Side-chain substitutions in a nanobody modelled against eel beta-microseminoprotein

The target was beta-microseminoprotein, a small, disulfide-rich secreted protein, here from an eel (order Anguilliformes).

Target sequence, possibly a single domain of the protein: MGALAGATHCQDIVDKTWHAIGSTWRNSACQDCSCNGCCDGFSTPVSIPDDCMMEFDSKQCEYNVFKKADHTQSCVVLSAVGK

Starting nanobody (VHH) sequence: EVQLLESGGGLVQAGDSLRLSCAASGRTGLINGIGWFRQAPGKEREFVAAIRWHTGPTYYADSVKGRFTISRDNAKNTVYLQMNSLKPEDTAIYYCAARQFMTRSGGFAEEYYAYWGQGTQVTVSS

Computed backbone of the complex, before any changes:
Amino acid sequence: MGALAGATHCQDIVDKTWHAIGSTWRNSACQDCSCNGCCDGFSTPVSIPDDCMMEFDSKQCEYNVFKKADHTQSCVVLSAVGK
Amino acid sequence: EVQLLESGGGLVQAGDSLRLSCAASGRTGLINGIGWFRQAPGKEREFVAAIRWHTGPTYYADSVKGRFTISRDNAKNTVYLQMNSLKPEDTAIYYCAARQFMTRSGGFAEEYYAYWGQGTQVTVSS
Repeated sequence: MGALAGATHCQDIVDKTWHAIGSTWRNSACQDCSCNGCCDGFSTPVSIPDDCMMEFDSKQCEYNVFKKADHTQSCVVLSAVGK
Repeated sequence: EVQLLESGGGLVQAGDSLRLSCAASGRTGLINGIGWFRQAPGKEREFVAAIRWHTGPTYYADSVKGRFTISRDNAKNTVYLQMNSLKPEDTAIYYCAARQFMTRSGGFAEEYYAYWGQGTQVTVSS
């Protein structure tokens, strides 16, 4: 449990994987990480039109946004937060 | 907002290769998709290739599969289109375009791209 003097690695708490100090990686929660912390690696839509829907694609680590009536049609996202 | 600048166009001969660059600047954190479109004289602008900017998956029009490769350089905010085995039919103005969010599947119509570069001419002589 404690930090080691001269420690060479840190642990990603989501995946329990070990990473060298100074490295960057993406974890299974789609966060962009370093030993100093993690941030979301994606933007999150906050406001979309009523005829649209959004879904998070965990394989692509991003939201897809499209018309409810036709999933190949795009939507104007009114606001978003994140990356 | 977002600015896109294409470069790398030119005059080449059939069978040659050419690499186009699309440099993105401004509020690039708004962008999840980058694509290439092209417009030949007298034709409608058509989809060529796309890449999900942050994660890398790529998509191609059937007419360029196996010959063109889209890629990106995270450090330079730049997307590339490597065009191999060029044909006279590939002659067109090539445009880089960006969009905020992708759809679940398909959906590469030019109307879905909010930001556009000025285009770069590629001419393939026989």

The site lay on several target strands, including Cys61 to Phe66, and on neighbouring loops, including His71 to Val77. Residues are numbered sequentially along each chain, without an antibody numbering scheme. All structures and effects on binding were computed, and none was measured. Each round modified the best design so far, called the template, and substitutions were discarded unless stated otherwise.

Round 1 combined Thr55Ile in the nanobody's CDR2 with Phe101Met in CDR3. Thr55 had rested against target Gln60, and Phe101 against Ser43, Pro45, Tyr63, Val65, Val77 and Ala80. Computed binding fell sharply, and no reliable complex emerged. Flexible methionine may have filled this largely hydrophobic patch less well than a ring, although Thr55Ile could also have been responsible.

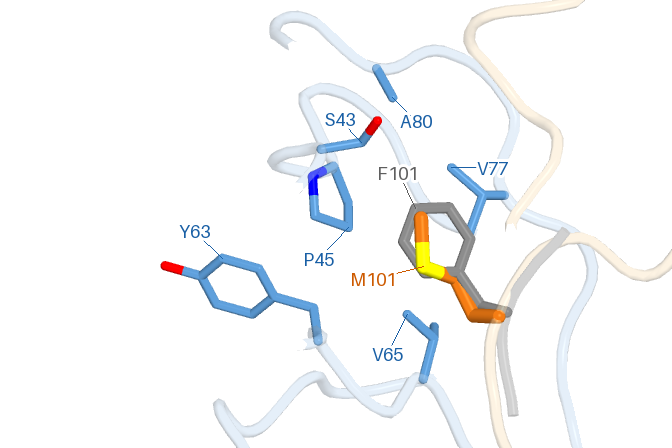
Phe101Met near target Pro45, Tyr63, Val65 and Val77, with the old side chain gray, the new one orange and target residues blue. Only one of the repeated predictions is pictured each time, with dashes for its possible hydrogen bonds; the discussion ignores those that don't recur across predictions.

Round 2 introduced Gly107Tyr in CDR3, where glycine had only grazed target Thr72. The variant was far less likely to bind, by the model, and its position was uncertain. The loop may have needed glycine's flexibility or lacked room for a ring.

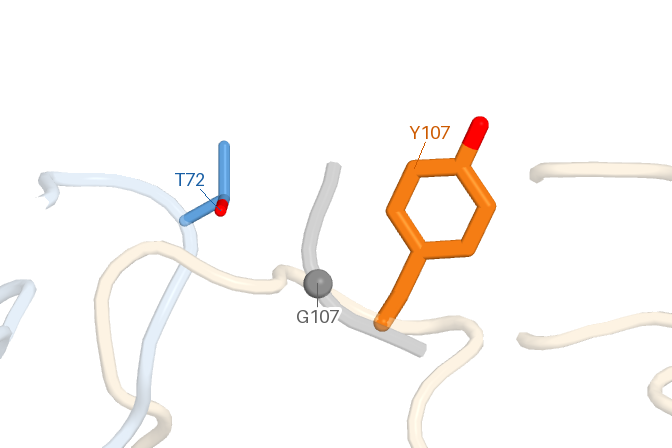
Gly107Tyr overlaid on the template's pose, beside target Thr72.

Round 3 paired Asn32Arg in CDR1 with Arg52Lys in CDR2. Asn32 had touched target Glu62, while Arg52 had formed a salt bridge with Glu62, hydrogen-bonded to Asn64 and leaned on Gln60. The pair was computed to be strongly unfavorable and gave no dependable pose. Lysine keeps the charge but lacks arginine's broad hydrogen-bonding group, and Arg32 may have crowded the same area.

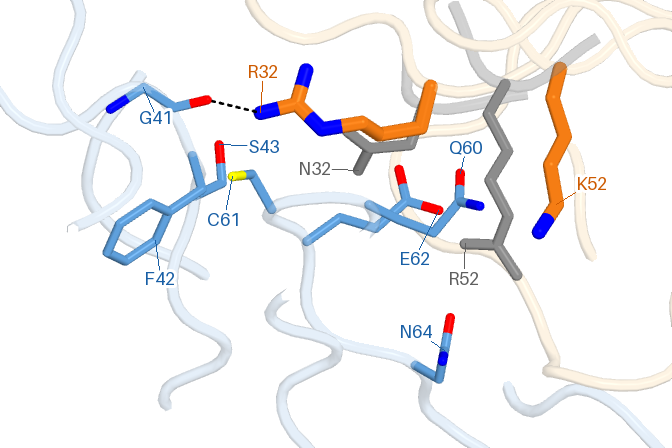
Asn32Arg and Arg52Lys near target Gln60, Glu62 and Asn64.

In round 4, Tyr112Thr replaced a CDR3 ring that lay against target Gln73 and Ser74. Much weaker binding was predicted, with no settled arrangement of the chains. Threonine was probably too short to cover this loop.

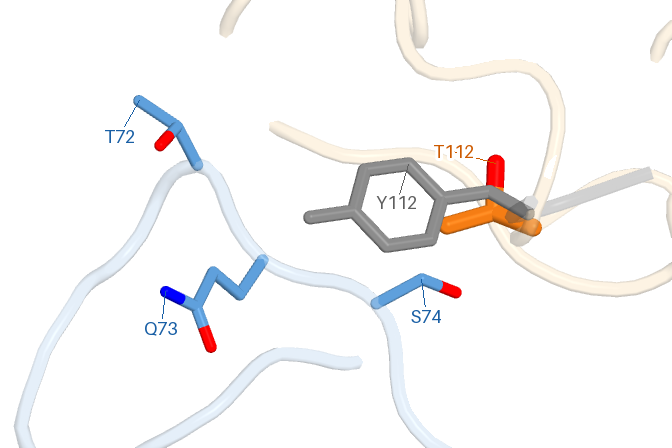
Tyr112Thr overlaid on the template's pose, near target Gln73 and Ser74.

Round 5 tested Arg99Leu in CDR3, at a residue in marginal contact with target Ser74. It was predicted to be harmful, though less so than the preceding changes, and the pose was unreliable. So slight a contact did not explain the loss.

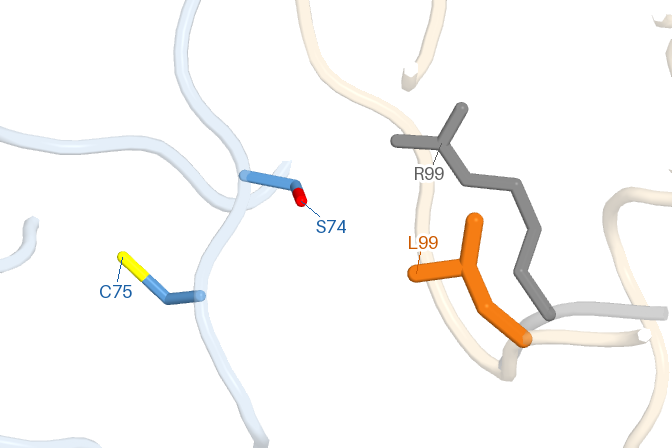
Arg99Leu beside target Ser74 and Cys75.

Round 6 joined Met102Phe to Gly107Tyr, both in CDR3. The backbone of Met102 had hydrogen-bonded to that of target Val65, and Gly107 had brushed Thr72. Computed binding dropped steeply, leaving no credible complex. Because Gly107Tyr had done this alone, the result said little about Phe102.

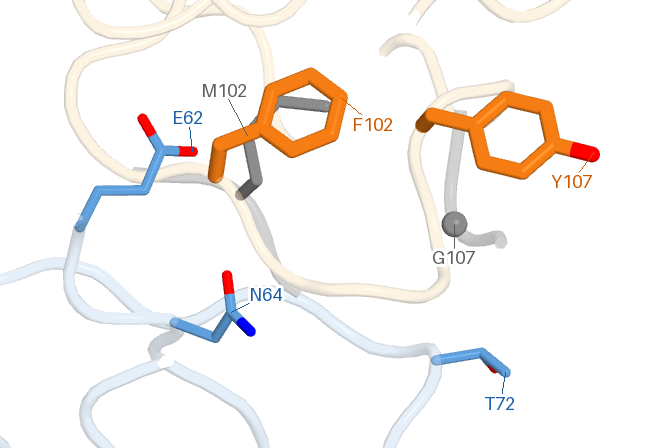
Met102Phe and Gly107Tyr overlaid on the template's pose, near target Glu62, Asn64 and Thr72.

In round 7, Thr103Val altered a CDR3 residue nestled against target Phe66, Thr72 and Ser74. The model rated binding far less likely and could not place the nanobody with confidence. Valine is nearly the same shape, so its extra methyl group may have been poorly suited to these partly polar surroundings.

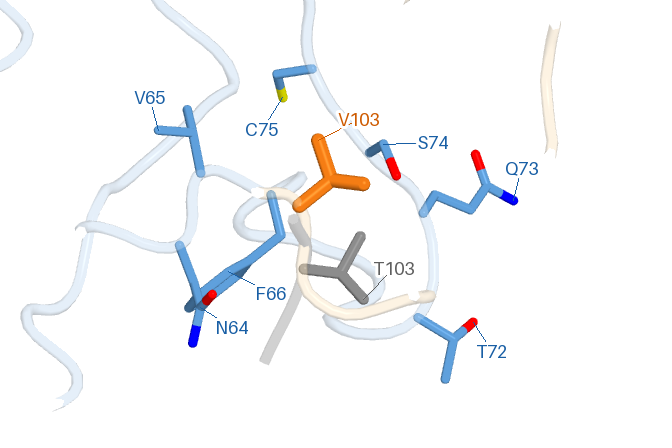
Thr103Val among target Phe66, Thr72 and Ser74.

Round 8 combined His54Phe in CDR2 with Arg104Tyr in CDR3. His54 had scarcely reached target Arg26, whereas Arg104 had formed a salt bridge with Glu55, lain against Phe66 and His71, and hydrogen-bonded to His71. The combination was predicted to be very harmful, and no trustworthy pose remained. Loss of the salt bridge was a plausible cause, but was not tested separately.

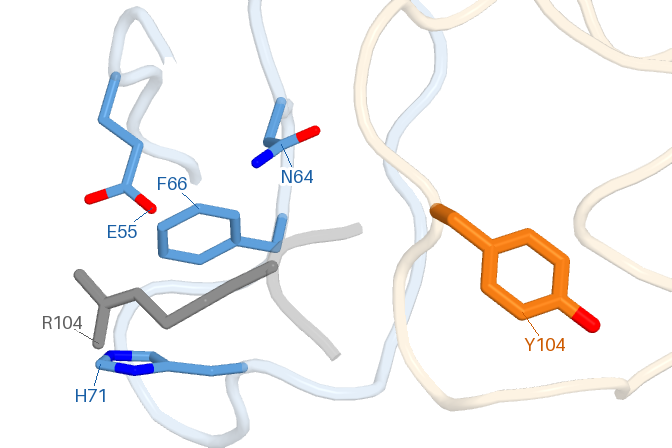
Arg104Tyr overlaid on the template's pose, near target Glu55, Phe66 and His71.

Round 9 brought together Pro57Ser, at a CDR2 contact with target Gln60, and Tyr112Trp, at the contact with Gln73 and Ser74. This variant was predicted to bind much more weakly, in no well-defined orientation. Serine may have loosened CDR2, or tryptophan may have been too bulky.

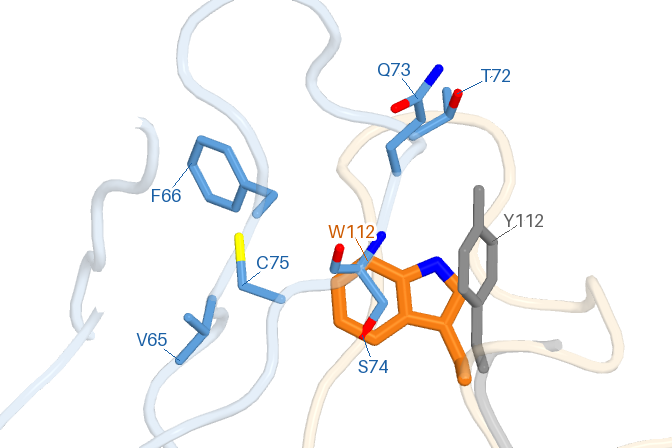
Tyr112Trp overlaid on the template's pose, near target Thr72, Gln73 and Ser74.

Round 10 paired Thr103Ala with Ser105Asp in CDR3. Thr103 had contacted target Phe66, Thr72 and Ser74, and Ser105 had skimmed His71 and Thr72. The pair was predicted to be harmless but no improvement, so the template was kept. Ala103 retained only the Ser74 contact, while Asp105 made a backbone-to-backbone hydrogen bond with His71. That bond may have offset the lost packing, or alanine may simply have fitted easily.

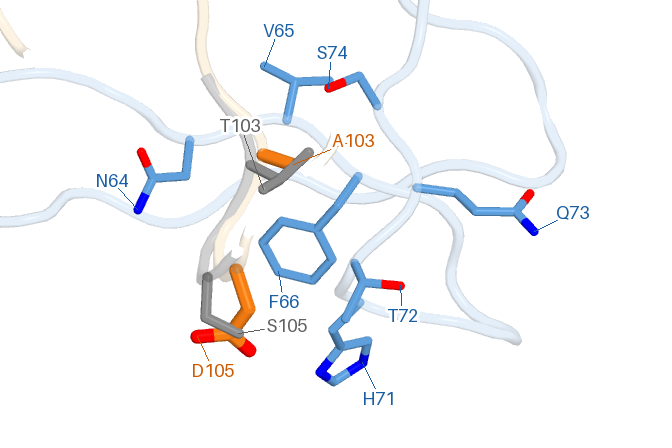
Thr103Ala and Ser105Asp near target Phe66, His71, Thr72 and Ser74.

Round 11 placed Thr103Tyr at the same contact with target Phe66, Thr72 and Ser74. It was computed to be highly unfavorable, with no convincing pose. The space probably could not hold an aromatic ring.

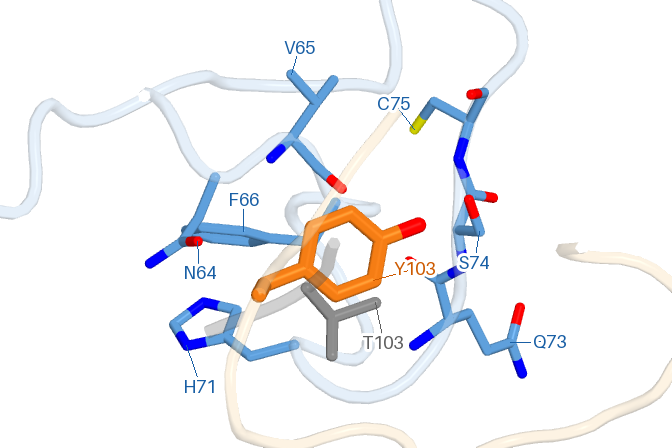
Thr103Tyr overlaid on the template's pose, near target Phe66 and Ser74.

In round 12, Thr103Gln accompanied Tyr112Asn, changing two residues that both touched target Ser74. Computed binding went far down, and the complex was poorly defined. Glutamine may have been too long and asparagine too short, but their effects could not be separated.

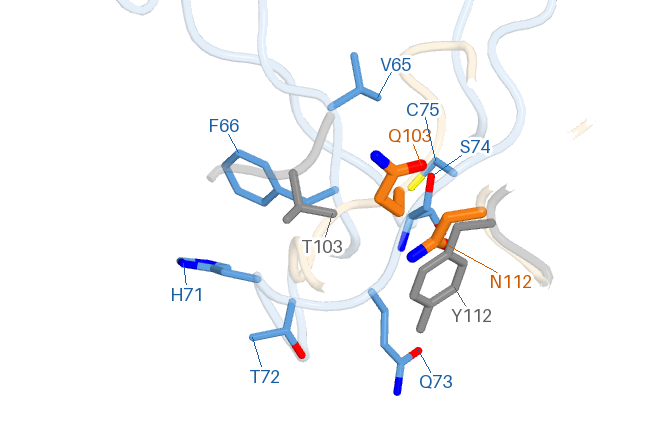
Thr103Gln and Tyr112Asn overlaid on the template's pose, near target Phe66, Gln73 and Ser74.

Round 13 applied Phe101Pro to the ring seated among target Pro45, Tyr63, Val65 and Val77. Binding became far less likely, by the model, and no reliable placement was found. Proline probably left the patch uncovered and may have distorted the adjacent backbone pairing with Val65.

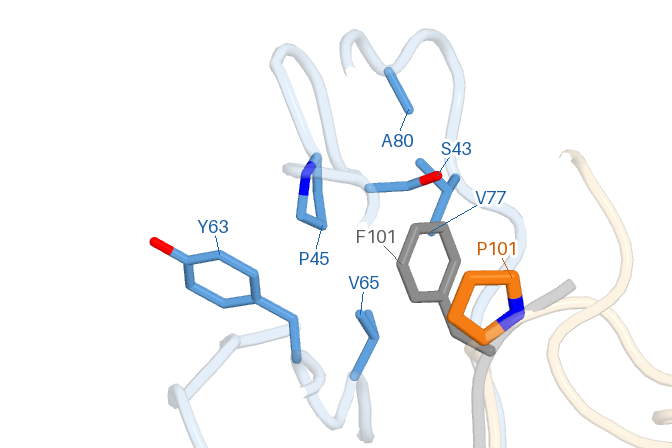
Phe101Pro overlaid on the template's pose, near target Pro45, Tyr63, Val65 and Val77.

Round 14 tested Ser105Gln, where serine had lightly touched target His71 and Thr72. Computed binding was essentially unchanged, and the template stayed. Gln105 only grazed Thr72, suggesting a peripheral position with room for different polar side chains.

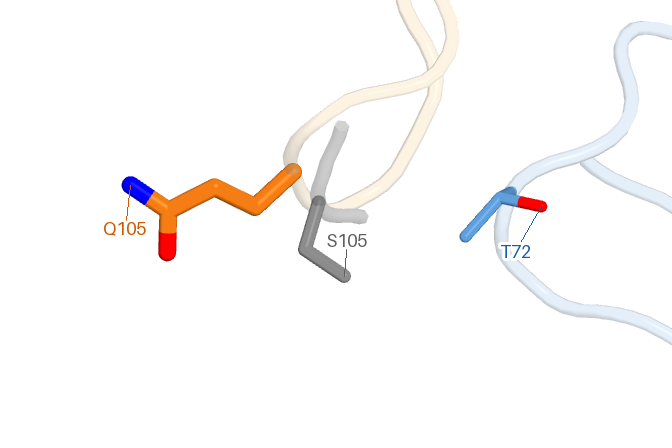
Ser105Gln beside target Thr72.

Round 15 combined Arg52Val, at the salt bridge to target Glu62, with Phe101Gln, on the hydrophobic patch around Tyr63 and Val65. Far weaker binding was predicted, without a dependable structure. Either could have sufficed, since valine cannot pair with a carboxylate and glutamine is a poor match for a nonpolar surface.

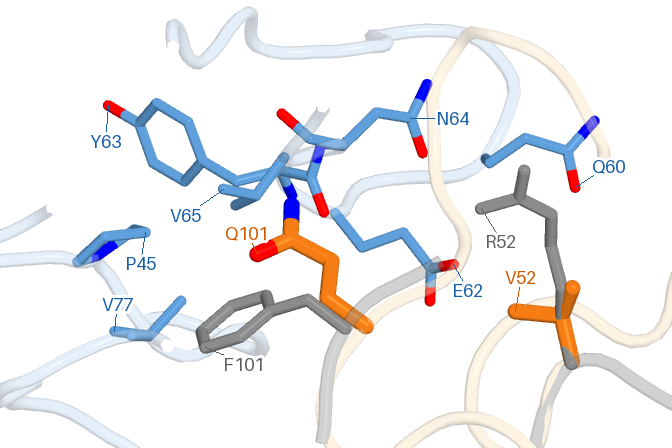
Phe101Gln and Arg52Val overlaid on the template's pose, near target Glu62, Tyr63 and Val65.

Round 16 introduced Met102Phe alone, at the residue whose backbone paired with target Val65. The variant was predicted to bind much more tightly and became the template. Phe102 kept the backbone bond and added no clear contact of its own. Elsewhere, nanobody Leu30 gained packing against target Ser79 and Ala80, and Thr55 exchanged its Gln60 contact for a hydrogen bond to Glu62. Arg52 lost its bond to Asn64, and Phe101 its contact with Ala80. The ring may therefore have acted indirectly, by adjusting how the loops sat. The result also pointed to Gly107Tyr as the liability in round 6.

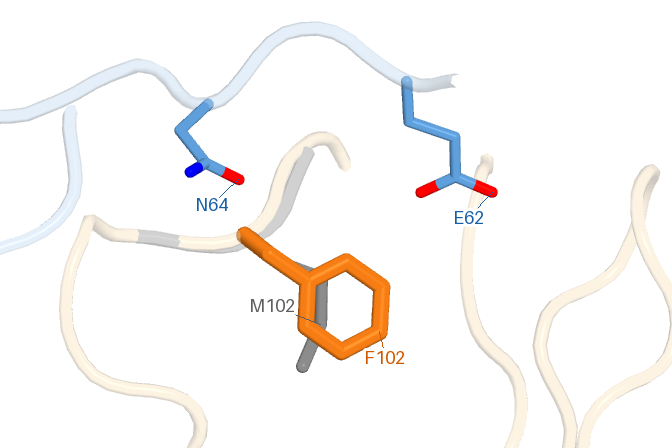
Met102Phe near target Glu62 and Asn64.

Round 17 added Gly29Glu in CDR1 and His54Lys in CDR2. In the new template, Gly29 had barely reached target Ser43 and Lys83, and His54 had rested on Lys83. The pair was predicted to be helpful, though less so than Met102Phe, and was retained. Glu29 packed against Ala80 and hydrogen-bonded through its backbone to Ser43. Lys54 still lay against Lys83 and made hydrogen bonds to that residue's backbone, to Ser43 and, through its own backbone, to Arg26. This polar network probably secured the edge of the site, although neither substitution could be credited alone.

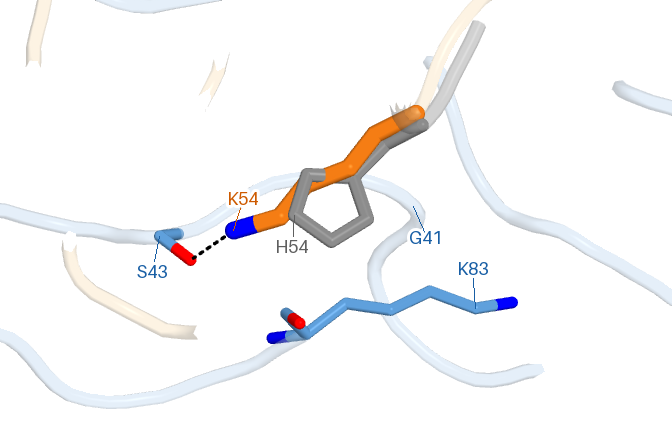
His54Lys near target Gly41, Ser43 and Lys83.

The best design overall carried Gly29Glu, His54Lys and Met102Phe. It was predicted to bind much more tightly than the starting nanobody, with moderate confidence in the modelled interface.

Final sequence: EVQLLESGGGLVQAGDSLRLSCAASGRTELINGIGWFRQAPGKEREFVAAIRWKTGPTYYADSVKGRFTISRDNAKNTVYLQMNSLKPEDTAIYYCAARQFFTRSGGFAEEYYAYWGQGTQVTVSS

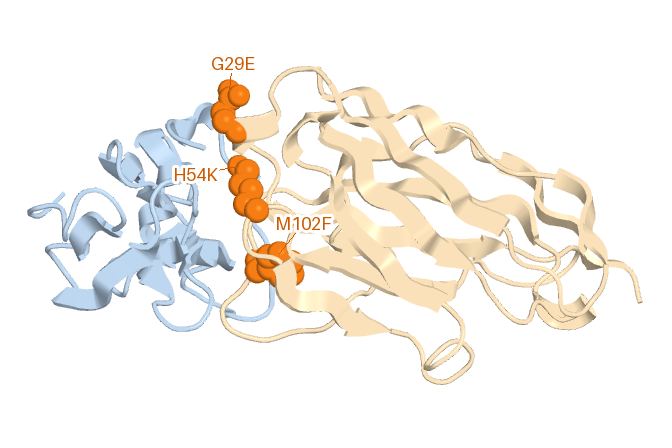
The final complex, with the target pale blue, the nanobody pale orange and side chains that differ from the start as orange spheres.

Overall, the predictions favored an interface centred on CDR3. Aromatic Phe101 covered the target's hydrophobic patch around Pro45, Tyr63, Val65 and Val77, and phenylalanine was preferred to methionine at 102, where the backbone paired with Val65. Position 103 suited threonine, or alanine alongside Asp105, and Tyr112 lay against the loop at Ser74. Arg52 and Arg104 met the target's acidic Glu62 and Glu55, although both were only ever replaced alongside other residues. At the edge, Glu29 and Lys54 together supplied hydrogen bonds around Ser43, while position 105 accepted different polar side chains. The predictions argued against proline at 101, valine or tyrosine at 103, tyrosine in place of Gly107, a short side chain at 112 and leucine in place of Arg99.